# Designing a nanobody against the spliceosomal protein DIB1

The target is DIB1, from saccharomyceta: MGSAMLQHLPSAWHVDQAILSEETRLVVLRFGSDAEPSCMAMDEQLFRIADLVRNFATIYLVDNKQVPDFNCMYEIYDPCTVMFFWRNKHMQVDFGTGNNNKINFAVGDKAELVDILEVVYRGARKGKGLVVSPKDYSTKWMY

The starting nanobody, numbered sequentially rather than by an antibody scheme: QVQLQESGGGLVQAGGSLRLSCAASGNTLSKYRSGWYRQAPGKEREFVAAIYSAGEIHYADSVKGRFTISRDNAKNTVYLQMNSLKPEDTAVYYCASMWYDYWGQGTQVTVSS

Computed backbone of the complex, before any changes:
Amino acid sequence: MGSAMLQHLPSAWHVDQAILSEETRLVVLRFGSDAEPSCMAMDEQLFRIADLVRNFATIYLVDNKQVPDFNCMYEIYDPCTVMFFWRNKHMQVDFGTGNNNKINFAVGDKAELVDILEVVYRGARKGKGLVVSPKDYSTKWMY
Amino acid sequence: QVQLQESGGGLVQAGGSLRLSCAASGNTLSKYRSGWYRQAPGKEREFVAAIYSAGEIHYADSVKGRFTISRDNAKNTVYLQMNSLKPEDTAVYYCASMWYDYWGQGTQVTVSS
């Protein structure tokens, strides 16, 4: 449902162009598969917030079996991975999980996801190398 | 430290061919995307071709069908075969890797009419 309503990037070239095309918005990429249950859940939340955040973020989905080119580079091994990019730079975010490169845990509340995007966006605009998440996720089970 | 070294440039007549090489040290090119860019005097650097770690290839419209990018993983080298060269292909050609964080020093290609 939510996965079908979000934009998909069908190739590594399209992923690069999506990341390069935004000068003023955060680029949010979900790596995984529309068939993965964890991706279905994440994509529903991403779809619910897409219009709320459109002024400062844009959201794309990447099937990382169809487009495997980023897996090794970003250590994308989880069934569902969300990453953030600002002006062609991968944004690192301290979620308390010890993995600053990605969201690889469930976020069940759309308000939490909006808060994360807002904080990452504001940190990115300030040129921060590492952004601290508004909530500590150290007690969450990773995928 | 990653270093990229281009070679193979030179002077060639229109319709001719050249093969550029980009040898890398300090990283494994096959794990990352690699690309060729060019810059003519007084112009901005422009994209020519890219090869991604899983083998996807993309060309700029201006060179599609005439240029071929390839990679030899054993030699850690990326190539650009340039055929049917035109005077407008005259530029310094640069190789780049790893989100364009690493660039070679460039090799001059001059195509005479």
């Amino acid at each position: 449902m939510g996965s079908a309503m979000l934009q998909h990037l069908p190739s590594a070239w399209h992923v690069d162009q999506a990341i390069l095309s935004e000068e003023t918005r955060l680029v949010v990429l979900r790596f995984g598969s529309d068939a993965e249950p964890s991706c279905m859940a994440m994509d529903e939340q991403l779809f619910r917030i897409a219009d709320l955040v459109r002024n400062f973020a844009t959201i794309y989905l990447v099937d990382n079996k169809q487009v495997p080119d980023f897996n090794c580079m970003y250590e994308i091994y989880d069934p569902c991975t969300v990453m953030f990019f600002w002006r062609n730079k991968h944004m690192q975010v301290d979620f308390g999980t010890g993995n600053n490169n990605k969201i690889n845990f469930a976020v069940g509340d759309k308000a939490e996801l909006v808060d994360i995007l807002e904080v990452v966006y504001r940190g990115a605009r300030k040129g921060k190398g590492l952004v601290v998440s508004p909530k500590d996720y150290s007690t969450k089970w990773m995928y | 430290q990653v270093q990229l070294q281009e070679s193979g440039g030179g002077l060639v007549q229109a319709g001719g061919s050249l093969r550029l090489s980009c040898a890398a040290s300090g990283n494994t090119l096959s794990k990352y995307r690699s690309g060729w860019y060019r810059q003519a005097p007084g112009k901005e650097r422009e994209f020519v071709a890219a090869i991604y770690s899983a083998g996807e290839i993309h060309y700029a419209d201006s060179v599609k069908g005439r240029f071929t990018i390839s990679r030899d993983n054993a030699k850690n080298t990326v190539y650009l075969q340039m055929n049917s060269l035109k005077p407008e292909d005259t530029a310094v050609y640069y190789c780049a890797s790893m989100w364009y964080d690493y660039w070679g020093q460039g090799t001059q290609v001059t195509v005479s009419s």

Every structure and binding change here is a computational prediction, unconfirmed by measurement.

## The CDR1 and CDR2 loops

Is the Y52F mutant predicted to bind better, worse or the same as the starting design, our template? Y52, in CDR2, lies against the target's A12, W13, D16 and D69 and hydrogen-bonds to D16.

Result: About the same, so the template stays. Phenylalanine keeps the packing but lacks the hydroxyl for the hydrogen bond, which suggests that bond is dispensable.

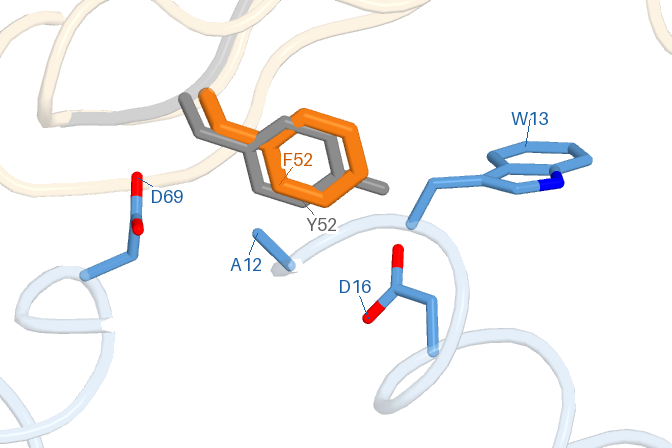
Y52F beside the target's A12, W13, D16 and D69, with the old side chain gray, the new one orange and target residues blue. The close-ups each come from a single predicted structure, whose polar contacts are dashed; only those that persist from model to model count as bonds in the text.

Is combining Y32G with Y52E likely to harm binding? Y32, in CDR1, rests on the target's M73, while Y52 covers the patch around W13 and D16.

Result: Yes, likely very harmful, and the mutant has no reliable predicted pose. Glutamate would bring negative charge near the target's D16 and D69, and glycine may loosen CDR1, but their effects can't be separated.

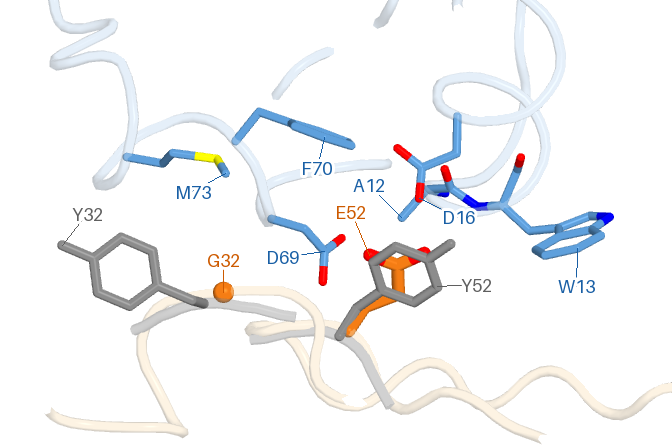
Y32G and Y52E laid onto the template's pose, near the target's W13, D16, D69 and M73.

Would ordering S53L be expected to give us a better binder? S53, in CDR2, hydrogen-bonds to the backbone of the target's D69.

Result: No, an equivalent one, so we keep the template. Leucine gives up the hydrogen bond and only grazes the target's D69 and C72. Apparently serine's bond contributes little.

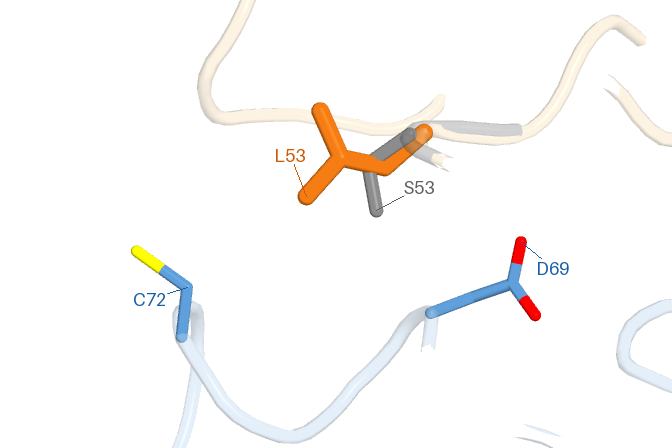
S53L with the target's D69 and C72.

Does pairing R33N with S53P weaken or strengthen predicted binding? R33, in CDR1, packs against the target's D16 and forms a salt bridge with it, while S53 bonds to the D69 backbone.

Result: It strengthens it, and this mutant becomes the template. N33 hydrogen-bonds to the target's D16 and P53 sits against D69, although the binder's W99 loses its packing with the target's I19 and Y74. Proline may stiffen CDR2, and asparagine may satisfy D16 with a less floppy side chain. Neither is tested alone, so they share the credit.

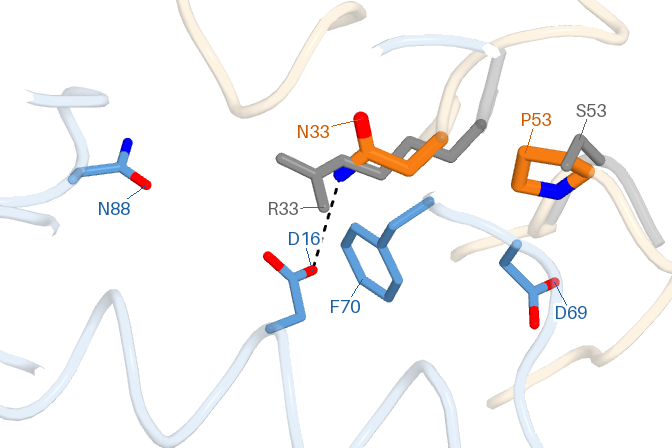
R33N and S53P with the target's D16, D69, F70 and N88.

Does the A54R mutant hold the target more tightly in the model? A54, in CDR2, nestles against the target's P68, and its backbone hydrogen-bonds to D69.

Result: Seemingly not; its grip loosens sharply. Arginine touches the target's P68 and D69, but the backbone bond goes. The binder's K31, Y52 and E56 also lose packing against the target's C72, D69 and A12, respectively. Despite its suitable charge, arginine is probably too bulky to leave the loop seated.

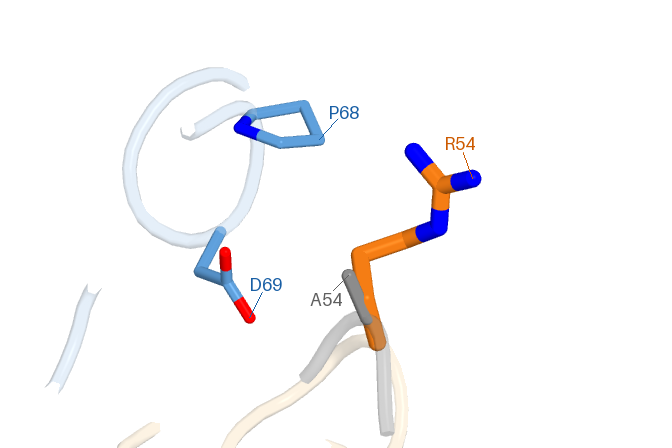
A54R with the target's P68 and D69.

How does E56T compare with the template in predicted binding? E56, in CDR2, packs against the target's S11 and A12, hydrogen-bonding to S11 and to the backbone of A12 and W13. It also sits near the like-charged D69.

Result: Far worse. Threonine merely brushes the target's D69, and the binder's K31 loses contact with the target's C72. Glutamate probably caps the start of the target's helix, where exposed backbone NH groups welcome a negative charge. Threonine looks too short for that job.

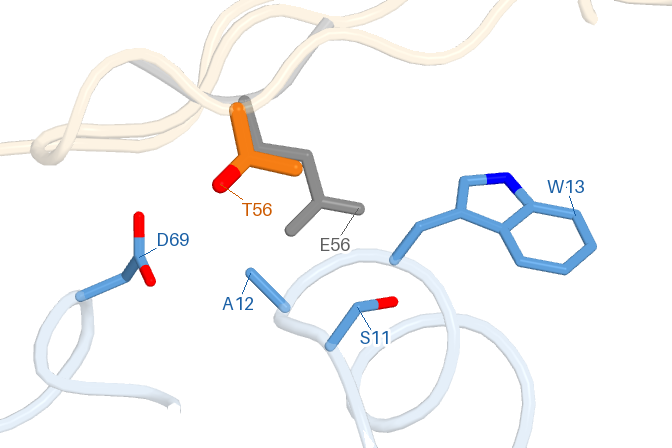
E56T with the target's S11, A12, W13 and D69.

Is Y52N likely to hurt binding? It replaces the ring that spans the target's A12, W13, D16 and D69.

Result: Yes, likely severely, and no dependable pose emerges. Asparagine can form hydrogen bonds but offers little surface for packing. Since phenylalanine is tolerated, the large ring appears to be what matters.

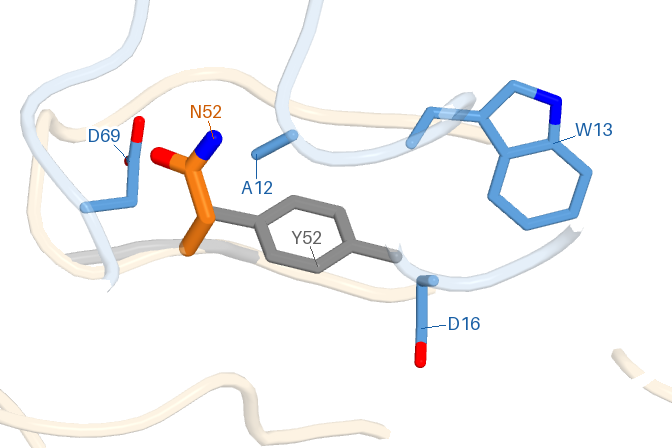
Y52N laid onto the template's pose, beside the target's A12, W13, D16 and D69.

Should we expect a better binder from Y52H together with A54L? Y52 packs around the target's W13 and D16, and A54 meets P68 and D69.

Result: No, a much worse one, with no convincing pose. Histidine is smaller and more polar than tyrosine, and leucine may crowd the loop, as arginine seems to. Either or both could be responsible.

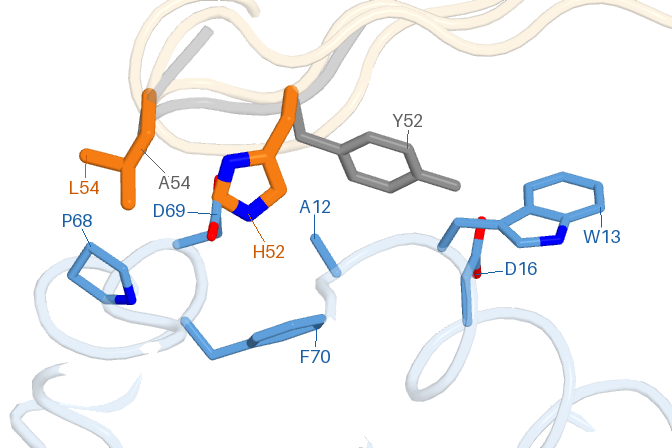
Y52H and A54L laid onto the template's pose, near the target's W13, D16, P68 and D69.

## CDR3, CDR1 and the surface from D16 to M73 on the target

Does W99I weaken or strengthen modelled binding? In the current template, W99 in CDR3 rests on the target's F70 and M73, hydrogen-bonds to D16 and makes a backbone hydrogen bond to N88.

Result: Neither; it holds steady, and the template is unchanged. Isoleucine packs against the target's M73 and Y74 without those hydrogen bonds. Hydrophobic contact seems to be enough here, even from a smaller side chain.

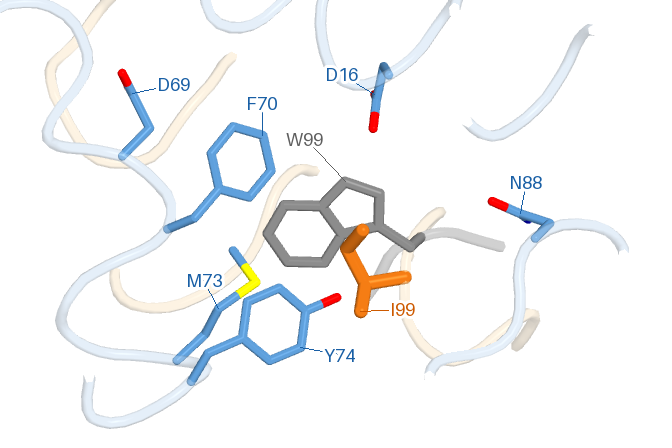
W99I with the target's D16, F70, M73, Y74 and N88.

Is the Y32V mutant predicted to grip the target more tightly? Y32 still leans on the target's M73.

Result: Seemingly yes, and it becomes the template. Valine makes no consistent target contact, and a salt bridge between the binder's D101 and the target's K89 disappears, so the contacts don't explain the gain. Perhaps a compact, branched residue helps the neighbouring loops settle.

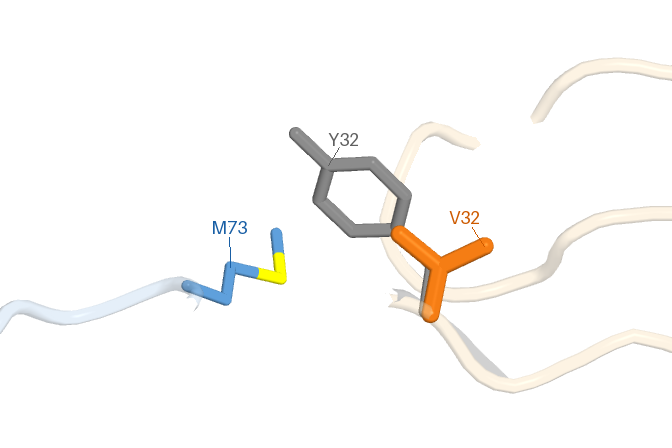
Y32V with the target's M73.

Is N33H predicted to be better, worse or the same as this template? N33 hydrogen-bonds to the target's D16.

Result: Worse. Histidine only skims the target's D16 and F70. In CDR3, Y100 gains contact with the target's N88 and D101 regains its bridge to K89, but W99 comes off M73. The rigid ring may be unable to make the polar contact with D16 that both asparagine and arginine manage.

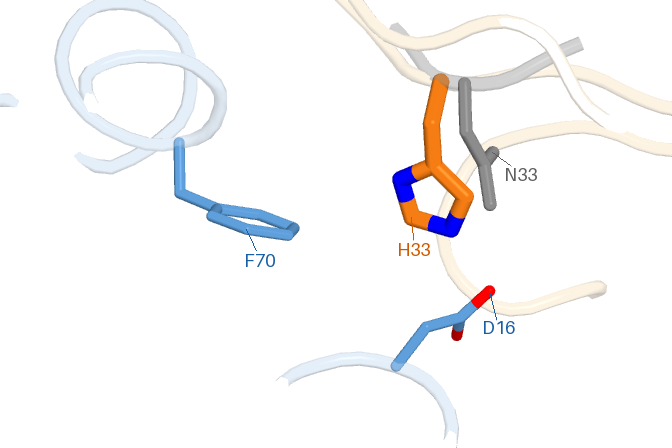
N33H with the target's D16 and F70.

Is Y100K likely to be harmful to binding? Y100, in CDR3, lies against the target's M73.

Result: No, likely neutral, and it is not carried forward. Lysine packs against the target's L20 instead, and the binder's D101 pairs with the target's K89. This part of CDR3 appears able to trade one contact for another at little cost.

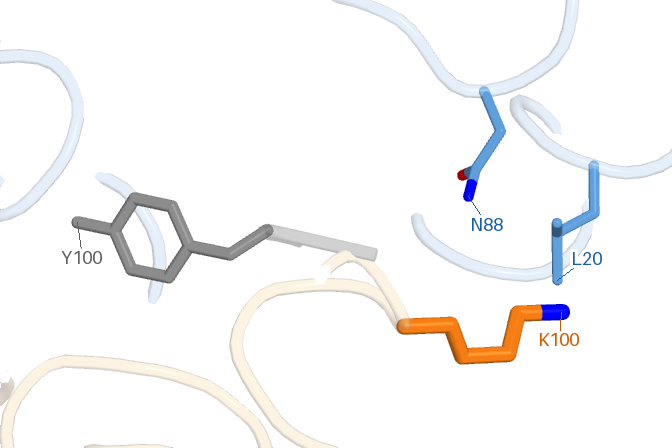
Y100K with the template laid onto the mutant's pose, near the target's L20 and N88.

## CDR2 and the target's helices

Would P53N with G55R give us a better predicted binder? In CDR2, P53 sits against the target's D69, while G55 makes only glancing contact with it.

Result: No, a far worse one, whose pose can't be placed with confidence. Glycine can adopt backbone angles that other residues resist, so arginine may distort the turn. Losing proline could also cost rigidity, and this mutant doesn't tell the two apart.

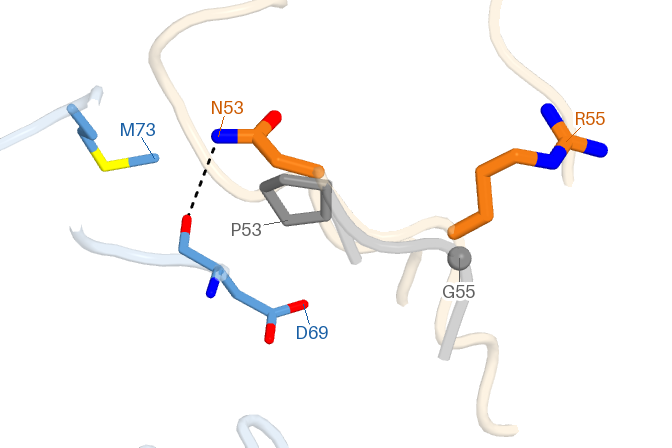
P53N and G55R with the target's D69 and M73.

Does A54M weaken or strengthen computed binding? A54 still touches the target's P68 and bonds through its backbone to D69.

Result: It weakens it. Methionine keeps both interactions and adds packing against the target's D69. Elsewhere, the binder's V32, Y100 and D101 gain contacts with the target's M73, D16 and K89, respectively, while W99 loses its packing on D16. The added contacts don't account for the decline, but every larger residue tried at 54 appears in a poorer mutant, suggesting limited room.

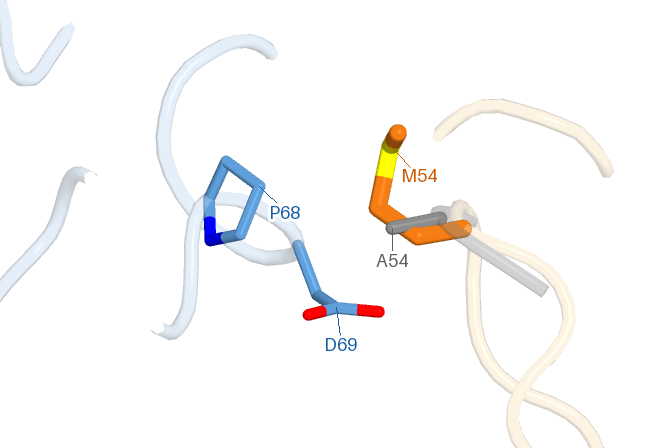
A54M with the target's P68 and D69.

Does a mutant with Y52W and E56A hold on more tightly in the prediction? Y52 packs around the target's W13 and hydrogen-bonds to D16, while E56 bonds to S11 and the A12 and W13 backbone.

Result: Seemingly not; its grip is much looser. Tryptophan retains tyrosine's contacts and reaches the target's F70, and the binder's V32 and A54 gain packing against the target's M73 and D69. Alanine, however, scarcely meets the target's A12 and D69. Given E56T, the lost helix cap is a plausible cause, though tryptophan may contribute.

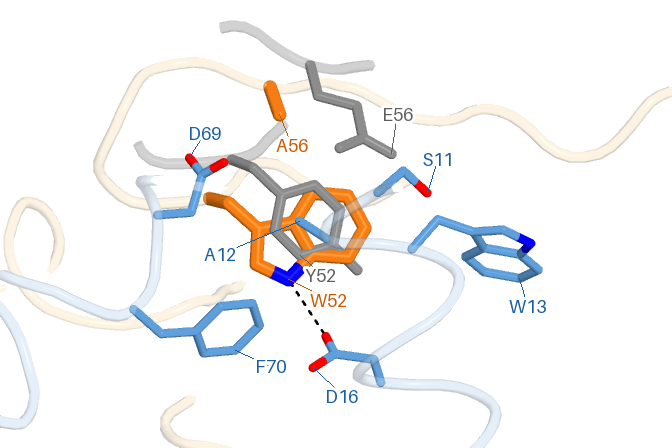
Y52W and E56A with the target's S11, A12, W13, D16, D69 and F70.

## What DIB1 wants from a binder

The best design carries Y32V, R33N and S53P. It has a confidently modelled interface and is predicted to bind far better than the start.

Its sequence: QVQLQESGGGLVQAGGSLRLSCAASGNTLSKVNSGWYRQAPGKEREFVAAIYPAGEIHYADSVKGRFTISRDNAKNTVYLQMNSLKPEDTAVYYCASMWYDYWGQGTQVTVSS

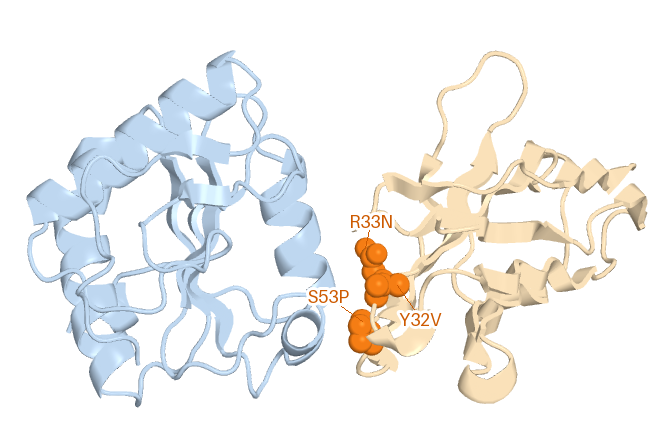
The final complex, with the target pale blue, the binder pale orange and side chains that differ from the start as orange spheres.

The predictions favor a binder anchored by CDR2. They call for tyrosine or phenylalanine at 52, covering the target's A12, W13, D16 and D69, and glutamate at 56, bonding to the start of that helix. They prefer a small alanine at 54, beside the target's P68. Proline at 53 and glycine at 55 are worth keeping, though neither is tested in isolation.

In CDR1, they favor compact valine at 32 and, alongside P53, asparagine at 33 to meet the target's D16. CDR3 looks more forgiving, accepting tryptophan or isoleucine at 99 and tyrosine or lysine at 100. The binder's F47 and H58 pack against the target's W13, and K31 against C72, but their importance is untested.

The changes to avoid, by these predictions, are a small polar residue at 52, bulk at 54, a short side chain at 56 and histidine at 33. Extra contacts or salt bridges alone are a poor guide, and preserving the fit of CDR2 appears to matter more.